# Shaping a minibinder for RsfS

The target is RsfS from Amylolactobacillus, a ribosomal silencing factor. The site spans a stretch of loop, several strands and a neighbouring helical region, mixing aliphatic and aromatic side chains with acidic ones.

Target sequence: MNSKDLLKLIVGAVDEKHGEEIIVYDMRGISILSDYVVITNGNSNRQAHAITENVSEKLKEVNYYDFNIEGNKDSNWLLIDAKEVLVNVFTDEAREFYGLEKLWSDAKEIPVAELVD

Starting binder sequence: SSEKIEELFKNAIEDAEEMLEKLKEHKGEDKNGNKIFKSLIQKILYRLIKYAASKNKPGAKVELVPLLTELKSL

A model of the two together, with the target as the first chain:
Amino acid sequence: MNSKDLLKLIVGAVDEKHGEEIIVYDMRGISILSDYVVITNGNSNRQAHAITENVSEKLKEVNYYDFNIEGNKDSNWLLIDAKEVLVNVFTDEAREFYGLEKLWSDAKEIPVAELVD
Amino acid sequence: SSEKIEELFKNAIEDAEEMLEKLKEHKGEDKNGNKIFKSLIQKILYRLIKYAASKNKPGAKVELVPLLTELKSL
């Protein structure tokens, strides 16, 4: 599974659980951190965890196990490190507080409509 | 290509430094956020080391020592 197919699967899982304000950065040629970075938020710790769980479940359904999760059900920021795709799931207030989007303001955004059916 | 490599290093180091500043702002009170920033910084530094080795750039590791040292102190 290439990183673009992985990205589509992940964004679909985020969207299915109603991840808000999904942003996808194309990091290729800009950063060695990953090929793509996904940023989204839920309206609560519970929703952020539910989004993260659904991403995990969808990855396992296609036999992709090469990922790690930082955070738990009480966290306001969860990280899914799927190697070449990094997924940051925040609560609304945590998204603003951590300001992770400022790091990559010069990266190209991939329209979410191109990644979901 | 030497210029492309230097740009990738510069961008990655800048990202790591900004993440490190965010980690310092939280001062251990936010264990989850600190753990995530630390993990992201470590991923950047590890990939820079591998990339430098693959391009036979031994001096690149010296630029990373201050970041590694500061990260370990936090």

Every structure and binding effect described here comes from computation rather than experiment. Each round makes substitutions in the parent, the best binder design so far.

## Round 1

Does glutamate in place of Asn32 make a better binder?

Prediction: No, a far worse one. In the parent, Asn32 on the second helix hydrogen-bonds to the backbone of target Trp77. The variant cannot be placed reliably on the target, so the cause remains uncertain. The parent stays.

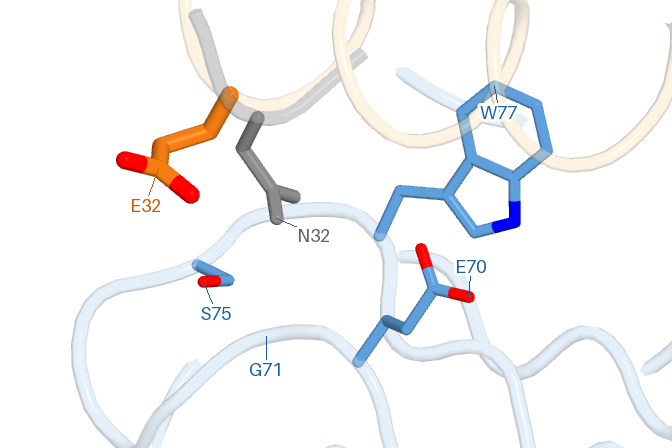
Glutamate (orange) in place of Asn32 (gray), with target Glu70, Gly71, Ser75 and Trp77 in blue. In every panel, a dashed line is a polar contact in that particular model; the text goes by what most predictions agree on, which may be fewer bonds.

## Round 2

How does histidine in place of Lys43 affect complex formation?

Prediction: Complex formation is disfavoured. Lys43, also on the second helix, rests against target Leu33 and Leu86, forms a salt bridge with Asp81 and hydrogen-bonds to the Lys83 backbone. Shorter and mostly neutral, histidine probably cannot do all of this, though its modelled complex is too uncertain to tell. Lysine stays.

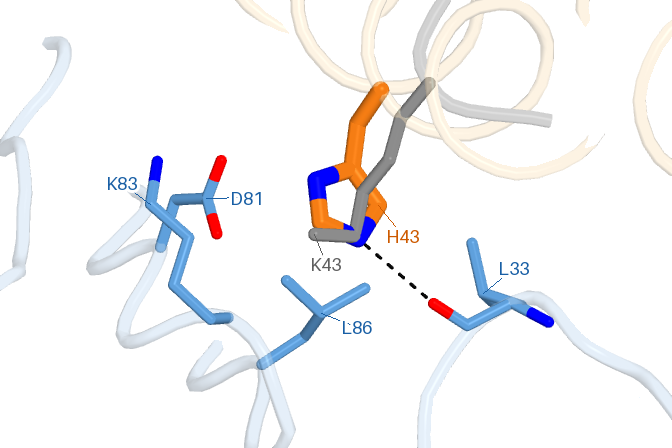
Histidine in place of Lys43, with target Leu33, Asp81, Lys83 and Leu86.

## Round 3

With phenylalanine in place of Lys43, does the binder lose or gain affinity?

Prediction: It loses affinity, and the parent stays. No dependable bound structure emerges. A ring could cover the target's leucines but offers neither charge nor a hydrogen-bond donor, suggesting that hydrophobic bulk alone is insufficient here.

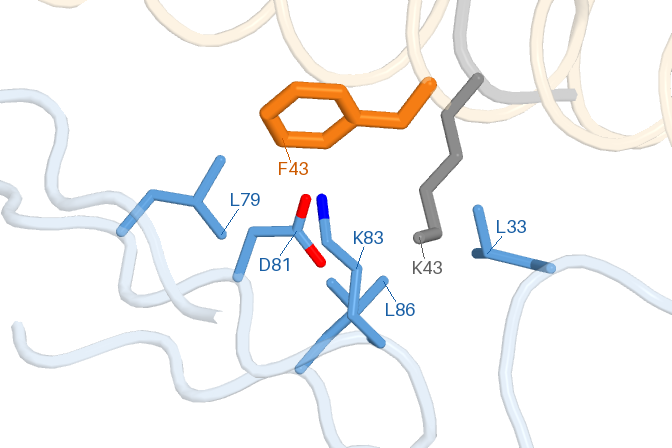
Phenylalanine in place of Lys43, with target Leu33, Leu79, Asp81 and Leu86.

## Round 4

Which way does affinity move with alanine in place of Gly33?

Prediction: Upward, giving a new parent. Glycine only grazes target Trp77 and Tyr98, whereas alanine sits against both rings. Its methyl probably fills a small gap and may steady the second helix.

Binder Lys22 and Asn32 gain hydrogen bonds to the backbones of target Tyr98 and Gly71, respectively. Binder Asp30 loses its packing against target Tyr98, and binder Ser39 its bond to target Glu70.

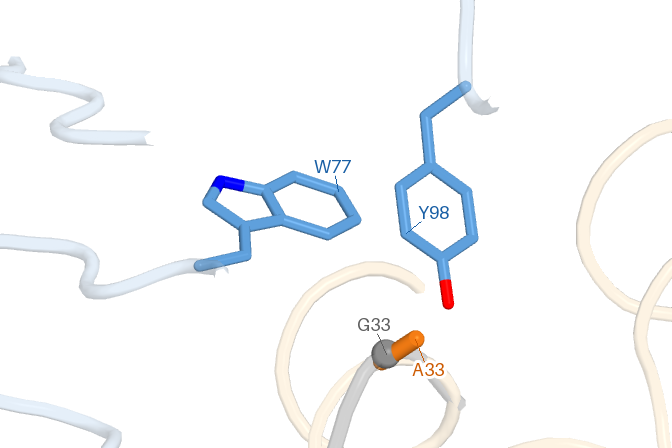
Alanine in place of Gly33, with target Trp77 and Tyr98.

## Round 5

Is binding worse with methionine in place of Lys22 and histidine in place of Ser39?

Prediction: No, it is better, and both carry forward. On the first helix, Met22 keeps lysine's contact with target Leu103 but gives up the bond to the Tyr98 backbone. Where serine has no stable partner, His39 lies against target Leu79 and hydrogen-bonds to Asp81. Binder Lys43 also gains a bond to the target's Leu33 backbone. Neither substitution can be credited alone.

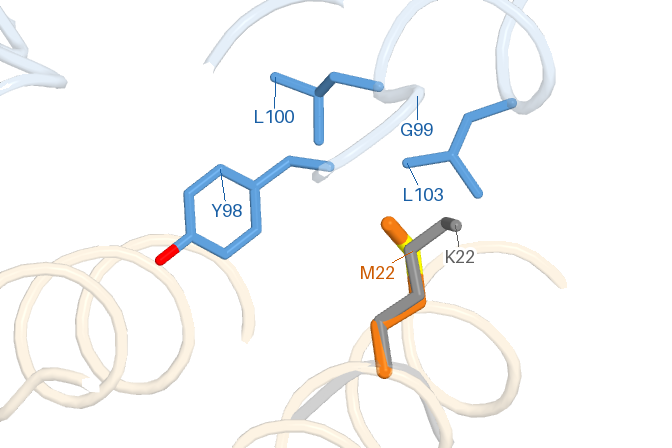
Methionine in place of Lys22, with target Tyr98, Gly99, Leu100 and Leu103.

## Round 6

Does phenylalanine in place of Leu8 improve the binder?

Prediction: No, it is about the same, so the parent stays. Leu8, on the first helix, meets target loop residues Gly29, Ile30 and Ser31. The ring shifts to target Ser31 and Ile32, while binder Asn11 loses its hydrogen bond to the target's Ile30 backbone. The changes may roughly cancel.

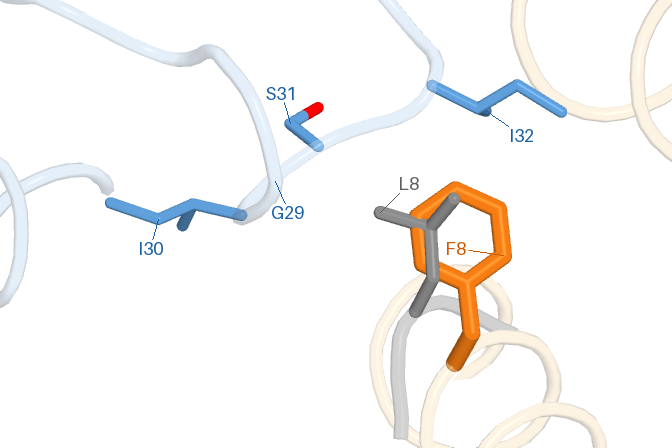
Phenylalanine in place of Leu8, with the target stretch from Gly29 to Ile32.

## Round 7

What happens to complex formation with isoleucine in place of Asp30 and valine in place of Phe37?

Prediction: It is strongly disfavoured, and neither is kept. In the binder's loop, Ile30 turns glancing contacts with target Asn76 and Tyr98 into closer packing. However, Phe37 spans target Trp77 and Tyr98, and valine reaches only Trp77. Binder Met22 also loses target Leu103, and binder Lys43 its bond to target Leu33. Removing the ring is a plausible cause, but the two effects cannot be separated.

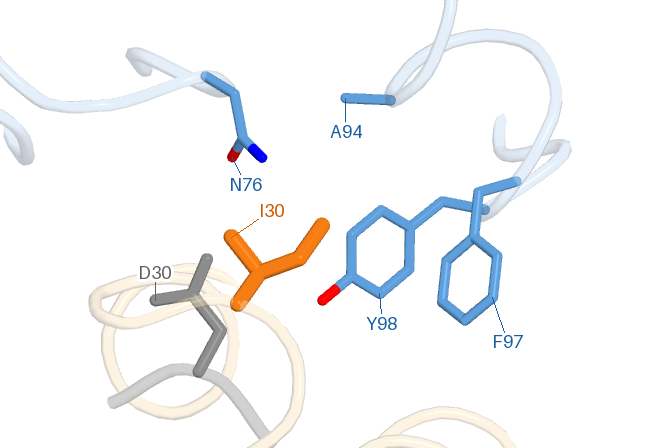
Isoleucine in place of Asp30, with target Asn76, Ala94, Phe97 and Tyr98.

## Round 8

Is affinity lost or gained with valine in place of Leu8?

Prediction: It is gained, and this variant becomes the parent. Valine gives up leucine's contacts with target Gly29, Ile30 and Ser31 and merely brushes Ile32. Binder Asn11 loses its bond to target Ile30, and binder Leu48 its contact with target Ile32. These losses do not explain the improvement.

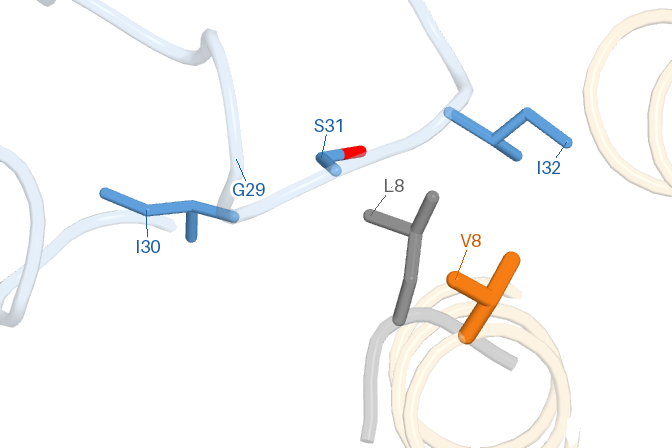
Valine in place of Leu8, with the target stretch from Gly29 to Ile32.

## Round 9

Where does glutamine in place of Arg47 send affinity?

Prediction: Downward, so arginine stays. From the second helix, Arg47 hydrogen-bonds to the backbones of target Ile32 and Leu33 and forms a salt bridge with Glu84. Glutamine retains only the packing against Ile32, and binder Lys43 loses its bond to target Leu33. New contacts from binder Glu29 to target Phe97 and binder Leu48 to target Ile32 apparently cannot replace that polar network.

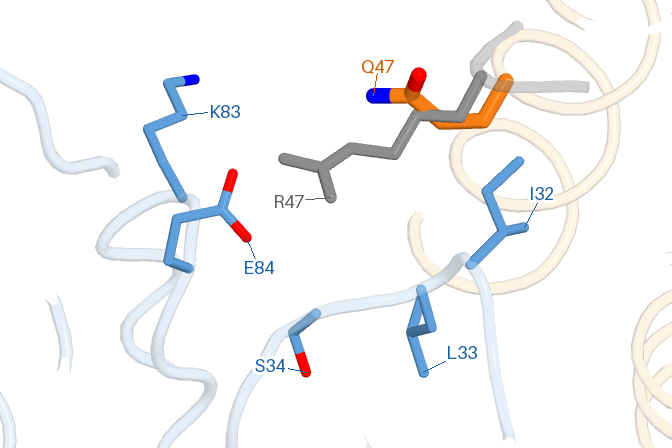
Glutamine in place of Arg47, with target Ile32, Leu33 and Glu84.

## Round 10

Does the binder fare worse with glutamate in place of Asn11?

Prediction: No, the two are comparable, and the parent stays. Both side chains only skim target Ile30 from the first helix, so the added charge probably has little to act on. Binder His39 gains packing against target Asp81 without evident benefit.

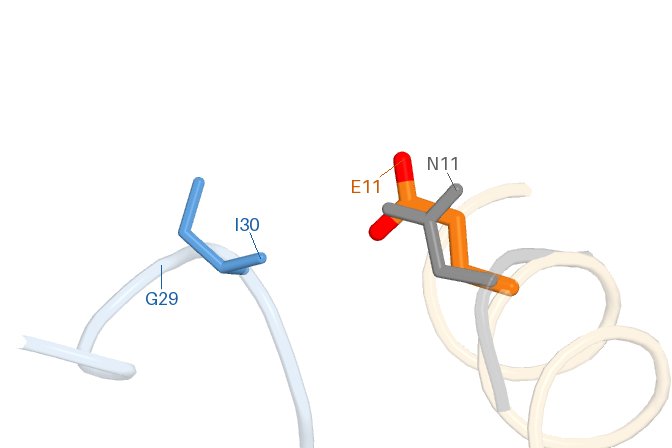
Glutamate in place of Asn11, with target Gly29 and Ile30.

## Round 11

Does lysine in place of Glu18 make a better binder?

Prediction: No, it is much the same, and glutamate stays. Either residue leans from the first helix onto target Leu103. That contact likely uses the side chain's carbon stem, which would explain why reversing the charge matters little.

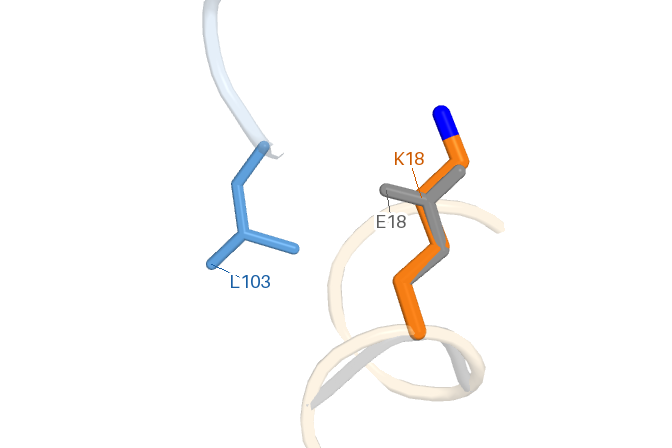
Lysine in place of Glu18, with target Leu103.

## Round 12

How does complex formation respond to arginine in place of Lys35?

Prediction: It is essentially unaffected, so the parent stays. Lys35, on the second helix, makes only light contact with target Glu70, while arginine forms a salt bridge to it. The cost of shedding water and fixing a flexible side chain may offset the attraction.

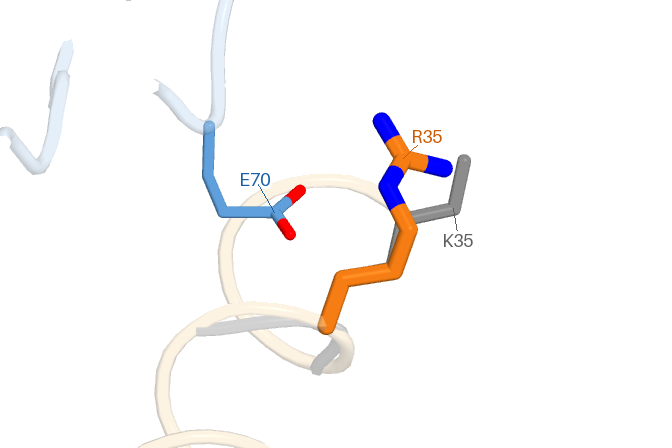
Arginine in place of Lys35, with target Glu70.

## Round 13

With isoleucine in place of Ala33, does the binder lose or gain affinity?

Prediction: It loses affinity, and alanine stays. Isoleucine still meets target Trp77 and Tyr98, and binder His39 adds packing against target Asp81, but binder Phe37 loses target Tyr98. The space seems to suit a methyl group, with a larger branched side chain disturbing its neighbour.

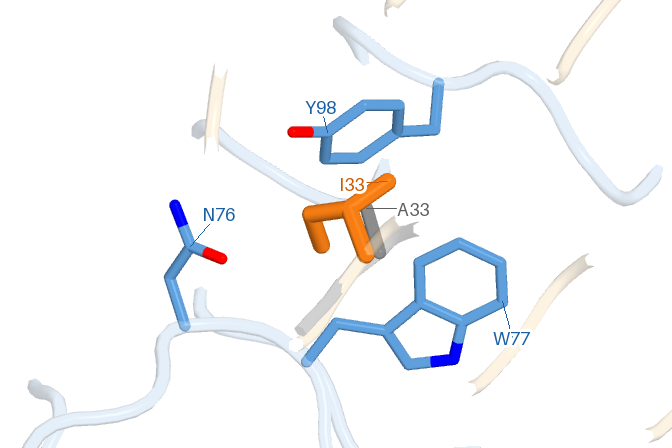
Isoleucine in place of Ala33, with target Asn76, Trp77 and Tyr98.

## Round 14

Which way does affinity move with glutamate in place of both Asp30 and Leu40?

Prediction: Sharply downward, and neither is kept. In the parent, Asp30 hydrogen-bonds to target Tyr98, and Leu40 on the second helix covers target Leu79. The variant has no trustworthy bound arrangement. Pressing a charge against leucine is probably costly, although the longer loop side chain may also contribute.

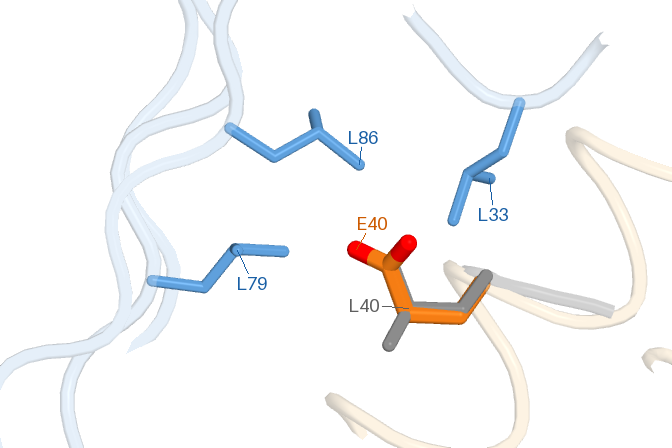
Glutamate in place of Leu40, with target Leu33, Leu79 and Leu86.

## Round 15

Does the current parent bind worse with glutamate in place of Asn32?

Prediction: No, binding is comparable, and asparagine stays. Glutamate forfeits the backbone bonds to target Gly71 and Trp77, only grazing Gly71, Asn72 and Ser75. Binder His39 gains packing against target Asp81, while binder Lys43 loses its bond to target Leu33. The contrast with round 1 suggests that the intervening substitutions make the interface less dependent on this position.

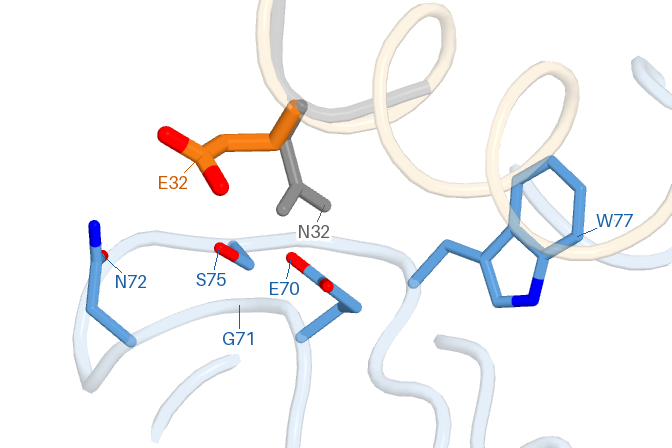
Glutamate in place of Asn32, with target Gly71, Asn72, Ser75 and Trp77.

## Round 16

What do glycine in place of Asn32 and histidine in place of Lys43 do to complex formation?

Prediction: They disfavour it, and the parent stays. Gly32 loses asparagine's backbone bonds and finds no lasting partner. His43 keeps its hold on target Leu33 and touches Leu86, but lacks the Asp81 salt bridge and Lys83 backbone bond. Binder His39 adds contacts with target Glu70 and Asp81. Losing lysine's charge would fit rounds 2 and 3, though glycine may also loosen the helix.

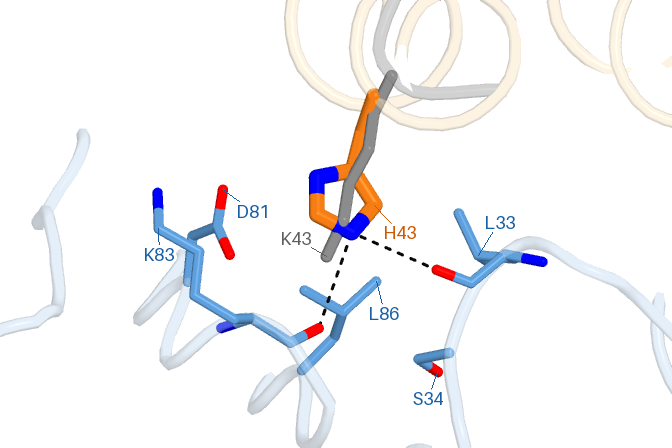
Histidine in place of Lys43, with target Leu33, Asp81, Lys83 and Leu86.

## The resulting design

The best design comes from round 8 and is predicted to bind far better than the start. It has valine in place of Leu8, methionine in place of Lys22, alanine in place of Gly33 and histidine in place of Ser39.

Final sequence: SSEKIEEVFKNAIEDAEEMLEMLKEHKGEDKNANKIFKHLIQKILYRLIKYAASKNKPGAKVELVPLLTELKSL

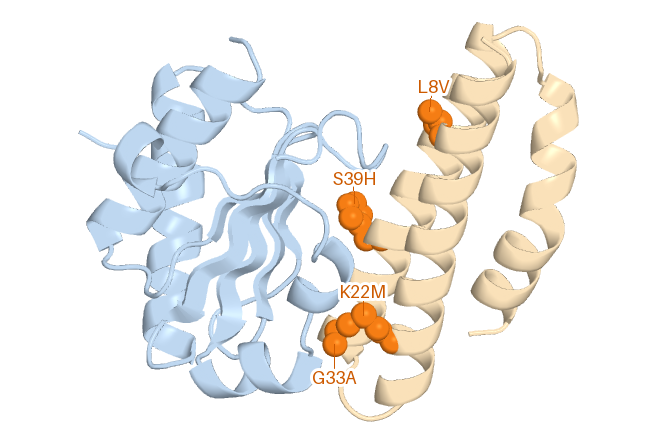
The final complex, with the target pale blue, the binder pale orange and the substituted side chains as orange spheres.

## What this target wants

The predictions favour a second helix that combines close hydrophobic packing with long, positive side chains. Against target Trp77 and Tyr98, the preferred binder has small Ala33 beside aromatic Phe37. Binder Ile36, His39 and Leu40 cover target Leu79, with the histidine also bonding to target Asp81. Binder Lys43 and Arg47 pair with target Asp81 and Glu84 while donating hydrogen bonds to loop backbone.

On the first helix, the predictions favour valine at position 8 and, tested only alongside His39, Met22 against target Leu100 and Leu103. Binder positions 11, 18 and 35 appear tolerant of the substitutions tried, while Asn32 is the safer choice across parents.

The predictions argue against removing the binder's positive charges at 43 or 47, or adding branched bulk at 33. Shrinking Phe37 and charging Leu40 also look risky, although each is tested only together with a substitution at Asp30.